The binder covers a mostly helical face of its target, a NIPSNAP domain-containing protein from Chloroflexota, along with parts of the neighbouring strands. This surface mixes hydrophobic side chains with polar and charged ones.

Target sequence: MAILQRRIFYGKVGKGAELIEHVRRMDAIMTDHGVVNSMKVLSDFNSGRTDRTDRIVVEFRYDSLSDMESVETQMLTEPGSQKDFDEFVAGLGELIHHSEVEHWRLHS

The binder is a nanobody, and it starts as: QVQLVESGGGLVQAGGSLRLSCAASGRSISDFVMGWFRQAPGKERDIVAAIARFLGPTYYADSVKGRFTISRDNAKNTVYLQMNSLKPEDTAVYYCNALSDEFWDAFGGHSWGQGTQVTVSS

Folding the sequences together gives this model.
Amino acid sequence: MAILQRRIFYGKVGKGAELIEHVRRMDAIMTDHGVVNSMKVLSDFNSGRTDRTDRIVVEFRYDSLSDMESVETQMLTEPGSQKDFDEFVAGLGELIHHSEVEHWRLHS
Amino acid sequence: QVQLVESGGGLVQAGGSLRLSCAASGRSISDFVMGWFRQAPGKERDIVAAIARFLGPTYYADSVKGRFTISRDNAKNTVYLQMNSLKPEDTAVYYCNALSDEFWDAFGGHSWGQGTQVTVSS
């Protein structure tokens, strides 16, 4: 059963463009640690809502729960990964006021 | 927020065994990849073992493979590290942590606890 993971970042007012650039580092970090990924970056448009203007969604697709857990374990156990995550998280904290994660089963 | 408290450390002779416990409150450990880490004096904190949210143990450092076993009891909200055939090189402060949401999440405010001291005498 394929899994879609959505990481939803709620940018501070006016930070949407910076946030898009910052989340691209997730792909770079994964690549540096040998993780092949399916990352897509989505930005909100045409919602007419001020509370959604700086919202960015990062999507990962996994072929199964086992695939997702293997990727998570590899990322968490690679040498140097914790430093990369700490730097990413520190930068993220300046750009967002809230974040969420969702896991969806993909039915065919 | 999850709060984590480590216990079960102590002084033990080389070749001995200890079982560490990590009691969690605030959130269910079933939401996280759980890990054990250790830090020897003057060294950086290193991962020792990790256990997946849904599937069993997923990682052991080479230095502990075959000697240490990570497990979880979701009903007791507790993670364990069984340490066998202990060596002086295993002397460190041992910490547990919740891993799966923290590495991309600025607000996953999981604090390191005080840890539990393991001292292995020769």

Numbering runs sequentially along each chain, not by an antibody scheme, and mutations are always in the binder. Every structure and outcome here is a model's prediction, not an experimental result.

The starting binder has no reliable pose, so its CDR2 residue Phe54 has no known partners. What happens to predicted binding if we go with F54I? It is roughly unchanged. The pose remains uncertain, leaving no contacts to interpret, and the parent sequence stays.

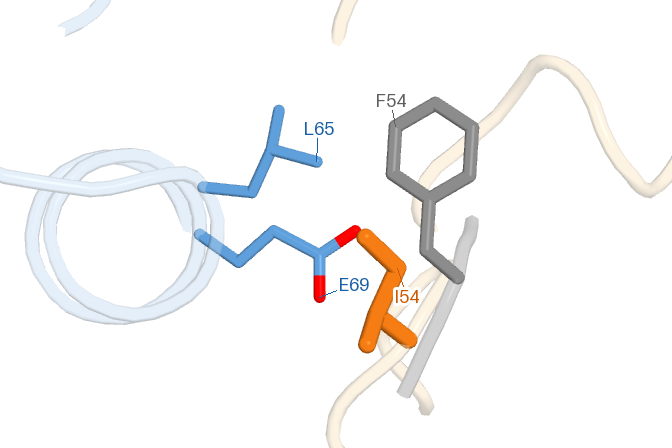
F54I near target Leu65 and Glu69, with the old side chain gray, the new one orange and target residues blue. The close-ups each come from a single predicted structure, whose polar contacts are dashed; only those that persist from model to model count as bonds in the text.

The binder's Leu99 and Phe103, in CDR3, likewise have no assignable contacts. Would L99W/F103K be preferred over the parent sequence? No, neither is predicted to bind better. The pose is still unresolved, and both mutations are dropped.

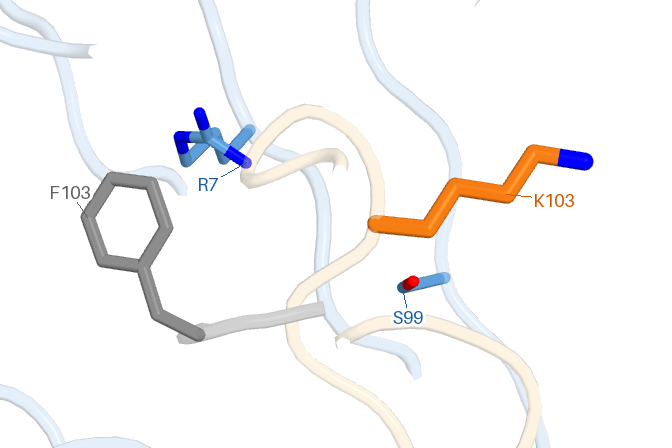
F103K near target Arg7 and Ser99, with the old binder laid onto the new pose.

Nor can partners be assigned to the binder's Asp101 and His110 in CDR3. Could D101P/H110F give a tighter hold? Yes, the predicted hold is tighter, and both are kept. A pose emerges in which Pro101's backbone hydrogen-bonds to target Arg7 and Phe110 rests against target Leu76, Gln82 and Phe85. A stiffer loop and a more hydrophobic ring may each help.

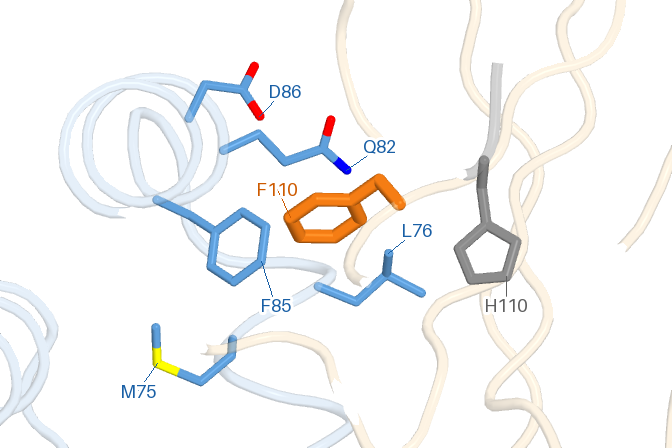
H110F amid target Met75, Leu76, Gln82, Phe85 and Asp86, with the old binder laid onto the new pose.

Binder Phe54 now lies against target Leu65 and Glu69, with a backbone hydrogen bond to Glu69. Would F54I be an upgrade in this setting? Yes, a predicted upgrade, and it is kept. Ile54 makes the same contacts while framework Phe37 loses target Gln82, so contacts do not explain the gain. A mutation that makes no difference in one background can matter in another.

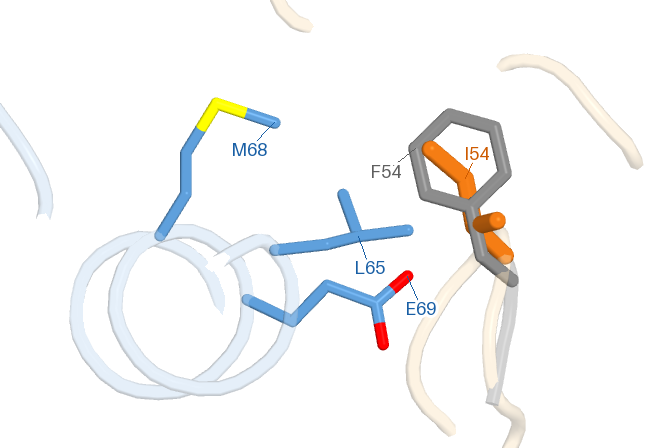
F54I beside target Leu65, Met68 and Glu69.

Binder Leu55 in CDR2 meets target Leu65, Ser66 and Glu69. In CDR3, Trp104 lies among target Arg7, Met26, Ile29, Met30, Met75, Phe85 and Phe88, and Phe110 covers target Leu76, Gln82 and Phe85. Does L55V/W104L/F110N raise predicted binding? It doesn't; it lowers it, and the parent sequence stays. The pose shifts, Val55 stops packing against Glu69, Leu104 reaches only target Ile96, and Asn110 just grazes Gln82. Lost hydrophobic contact is a plausible cause, though no single mutation is isolated.

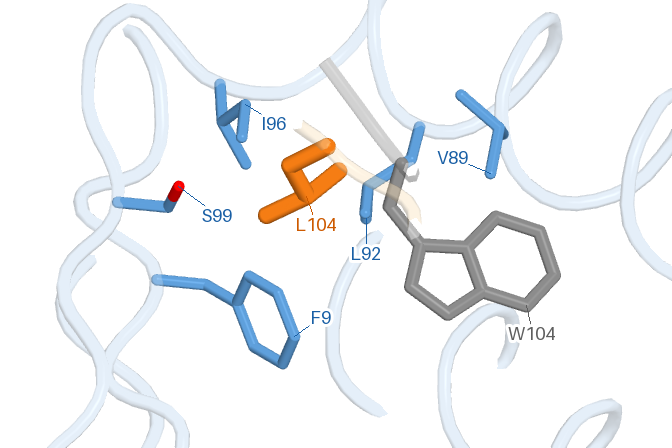
W104L near target Phe9, Val89, Leu92, Ile96 and Ser99, with the old binder laid onto the new pose.

Binder Pro57 in CDR2 brushes target Glu69. In CDR3, Glu102 skims target Arg7 and Val101, and Ala106 sits on target Ile96. How does P57K/E102D/A106L fare against the parent sequence? It is predicted to fare better, and all three are kept. Lys57 brushes target Ser70, Asp102 keeps the same faint contacts, and Leu106 spans target Leu92 and Ile96. The longer hydrophobic side chain may fill that patch better, but the credit is shared.

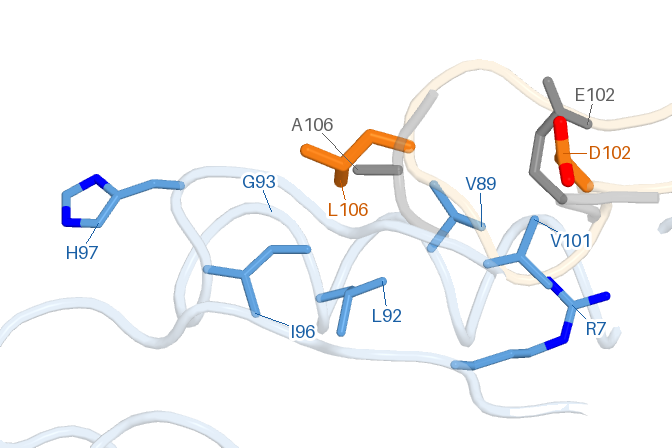
A106L and E102D near target Arg7, Leu92, Ile96 and Val101.

Binder Ala52 in CDR2 meets target Glu69, Asp102 skims target Arg7 and Val101, and Phe103 in CDR3 rests on target Met75 and Phe85. What happens if we go with A52V/D102N/F103W? Predicted binding gets much weaker, and the design is dropped. The contacts persist, and Trp103 even adds Arg7, so they offer no explanation. Crowding, or the loss of a negative charge near Arg7, is possible.

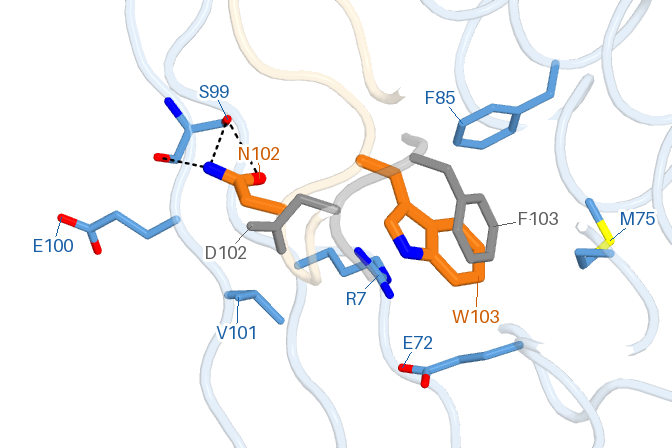
F103W and D102N near target Arg7, Met75, Phe85 and Val101.

Binder Ile29 in CDR1 has no lasting contact with the target. Would I29F be preferred? No, the parent sequence is predicted to bind better and stays. Phe29 makes no steady contact either. Elsewhere, binder Phe103 gains target Leu76, but binder Phe37 loses it and binder Trp112 loses target Gln82. The ring may act indirectly by disturbing the loops.

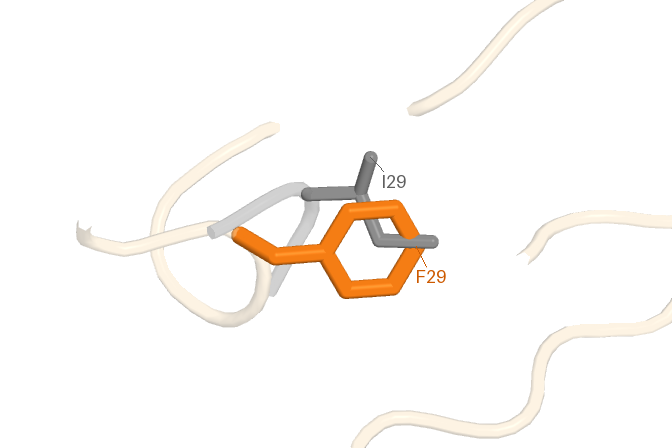
I29F, with no target residue close enough to draw.

Binder Gly35 in CDR1 grazes target Leu76, Leu55 meets target Leu65, Ser66 and Glu69, and Phe103 rests on target Met75 and Phe85. Could G35S/L55F/F103Y give a tighter hold? No, the predicted hold is looser, so none is kept. Phe55 retains its partners, Tyr103 trades Met75 for Leu76, and both Ser35 and binder Phe37 lose Leu76. Added bulk may unsettle the fit around that leucine.

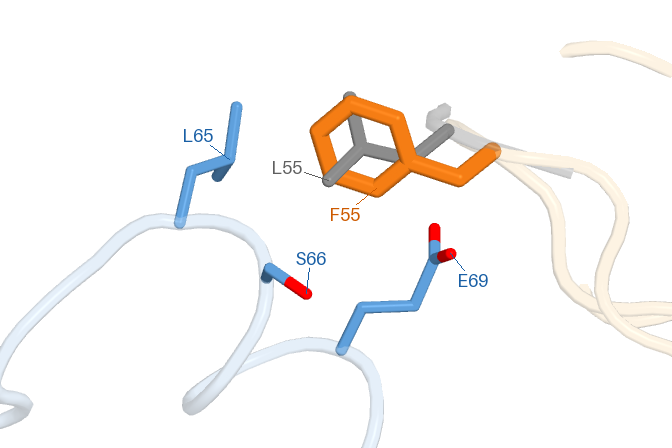
L55F beside target Leu65, Ser66 and Glu69.

Binder Gly35 only grazes target Leu76, while binder Leu99 presses against it. Would swapping in G35F/L99N be an upgrade? No, it is a large predicted downgrade and is dropped. Phe35 reaches target Leu76 and Thr77, Asn99 stays on Leu76, and binder Asp102 gains a salt bridge to target Arg7. However, binder Phe37 and Phe110 lose Leu76, and binder Val33 loses target Glu72. The ring may crowd its neighbours, and a polar amide probably suits a leucine partner poorly.

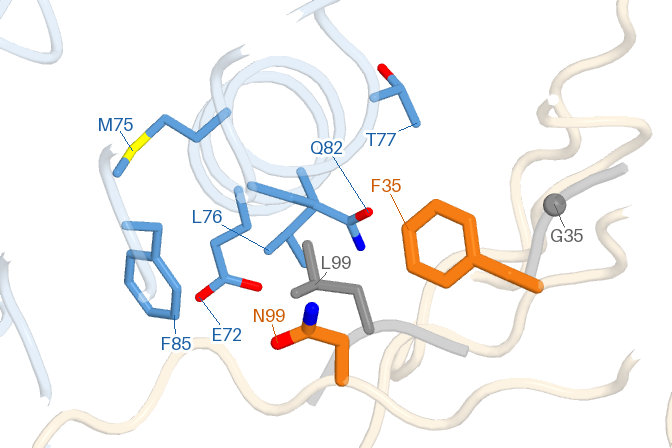
L99N and G35F near target Met75, Leu76 and Thr77.

The binder's Ser100, Gly108 and Gly109 in CDR3 make no steady target contacts. Does S100D/G108S/G109P raise predicted binding? It does, by a lot, and all three are kept. Asp100 stays out of contact, Ser108 hydrogen-bonds to target Asp86, and Pro109 settles on target Val89. Binder Asn97 gains a hydrogen bond to target Gln82, although binder Phe103 leaves target Met75 and Phe85. Replacing two flexible glycines may help hold the loop in its bound shape.

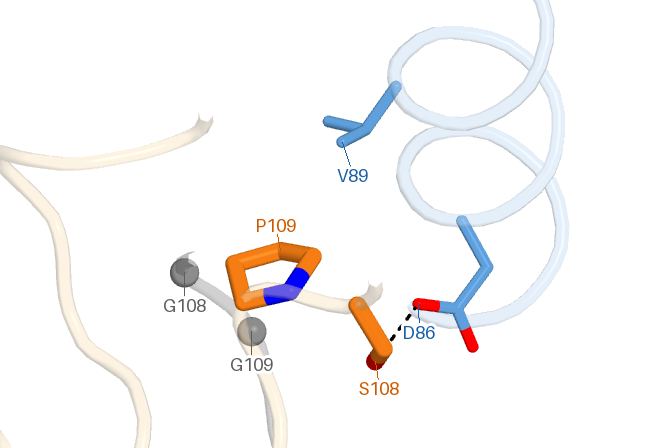
G109P and G108S beside target Asp86 and Val89.

Binder Pro101 leans on target Glu72 and hydrogen-bonds through its backbone to target Arg7. How does P101S fare against the parent sequence? It is predicted to fare far worse, so proline stays. Ser101 keeps the Arg7 bond but loses the Glu72 contact, and the hydrogen bonds from binder Asn97 to target Gln82 and binder Asp102 to Arg7 vanish. This lone mutation suggests that the proline ring organizes CDR3.

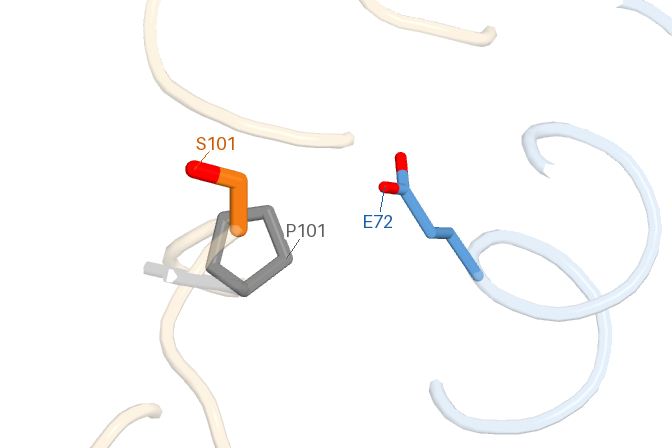
P101S beside target Glu72.

Binder Phe32 in CDR1 has no steady partner, and Ala52 meets target Glu69. Binder Trp104 contacts target Arg7, Met26, Met75, Phe88 and Val89, while Phe110 meets target Met75 and Gln82. What happens if we go with F32Y/A52G/W104R/F110Y? Predicted binding improves, and all four are kept. Tyr32 and Arg104 make no steady contact, and Gly52 skims target Glu69 and Thr73. Tyr110 hydrogen-bonds to the target Met75 backbone and lies on target Gln82 and Phe85. Binder Arg53 and Gly56 gain backbone bonds to Glu69, perhaps because glycine lets CDR2 approach more closely. These new bonds may offset the lost tryptophan.

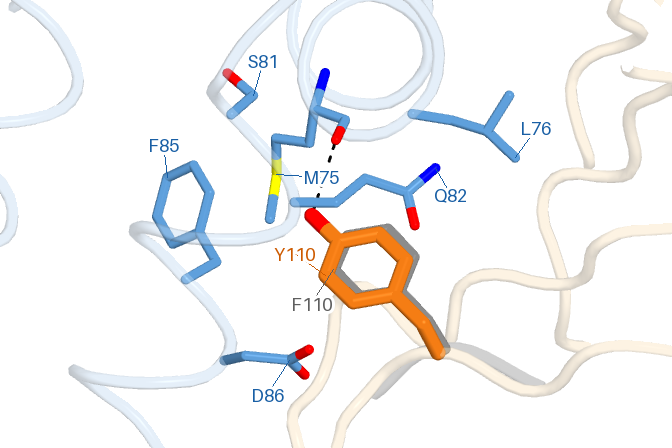
F110Y amid target Met75, Gln82 and Phe85.

Binder Tyr59 in CDR2 rests on target Thr77. Would Y59V be preferred over the parent sequence? No, neither is predicted to bind better, so tyrosine stays. Val59 meets target Thr73 instead, and one modest contact seems to stand in for another.

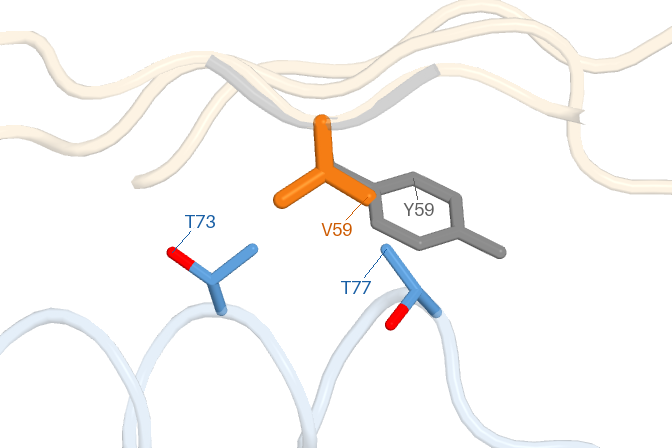
Y59V beside target Thr73 and Thr77.

Binder Asn97 in CDR3 hydrogen-bonds to target Gln82, while Tyr110 bonds to the target Met75 backbone and covers Gln82 and Phe85. Could N97Q/Y110N give a tighter hold? No, the predicted hold is far looser, and both are dropped. Gln97 keeps its bond, but Asn110 merely brushes target Asp86, which loses its bond to binder Ser108. Removing the ring is the likelier cause, though the pair is not separated.

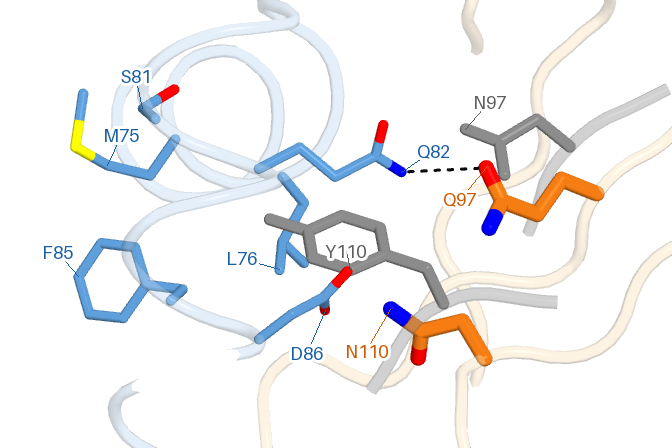
Y110N and N97Q near target Met75, Gln82, Phe85 and Asp86.

Binder Tyr110 still links target Met75, Gln82 and Phe85. Would Y110R be an upgrade? No, it is a predicted downgrade, and tyrosine stays. Arg110 keeps the Met75 bond and Gln82 contact and adds a salt bridge to target Asp86. It loses Phe85, however, and binder Asn97 loses its Gln82 bond. The charge pair apparently cannot replace aromatic packing.

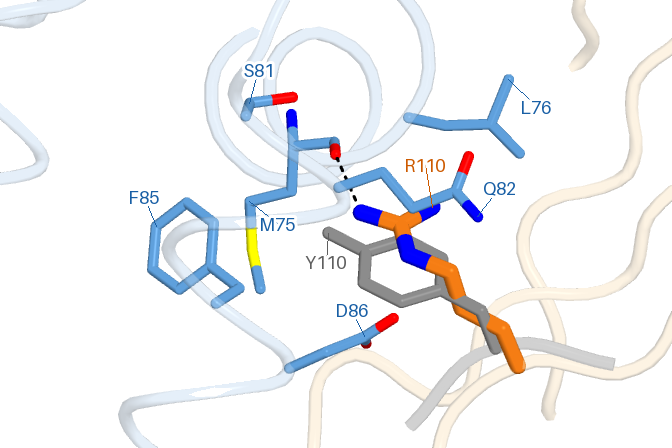
Y110R amid target Met75, Gln82, Phe85 and Asp86.

The best design is the one completed by F32Y/A52G/W104R/F110Y. It has a confidently modelled interface and is predicted to bind far better than the start.

Final sequence: QVQLVESGGGLVQAGGSLRLSCAASGRSISDYVMGWFRQAPGKERDIVAAIGRILGKTYYADSVKGRFTISRDNAKNTVYLQMNSLKPEDTAVYYCNALDPDFRDLFSPYSWGQGTQVTVSS

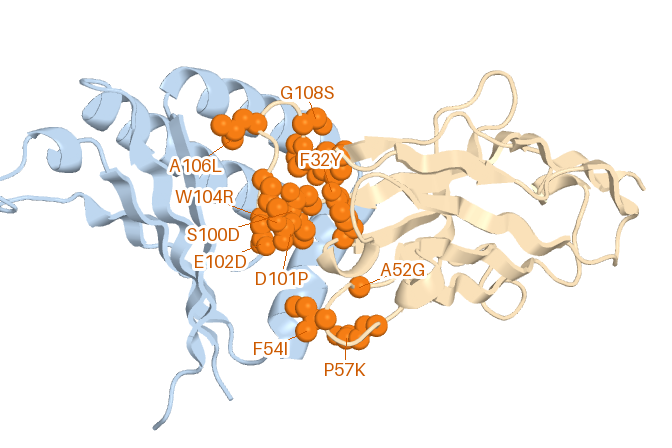
The final complex, with the target pale blue, the binder pale orange and side chains that differ from the start as orange spheres.

The predictions favor a binder that covers the target's hydrophobic Met75, Leu76, Phe85, Phe88 and Val89, using binder Phe37, Leu99, Phe103 and Pro109. They favor an aromatic ring at binder position 110, where tyrosine can also bond to the target backbone, and proline at 101, next to target Arg7 and Glu72. Binder Leu106 extends the hydrophobic contact to target Ile96, while the small polar Asn97 and Ser108 bond to target Gln82 and Asp86.

In CDR2, the favored arrangement has the backbone of binder residues 53 to 57 hydrogen-bonding to target Glu69, with aliphatic Ile54 and Leu55 on target Leu65. Binder Arg53 pairs with target Glu72, and binder Lys57 bonds to target Ser66 and Ser70.

The predictions argue against serine at binder position 101, arginine at 110 and phenylalanine at 29. Less certainly, since these come only in combinations, they disfavor asparagine at 99 or 110 and extra bulk at 35, 52 or 103.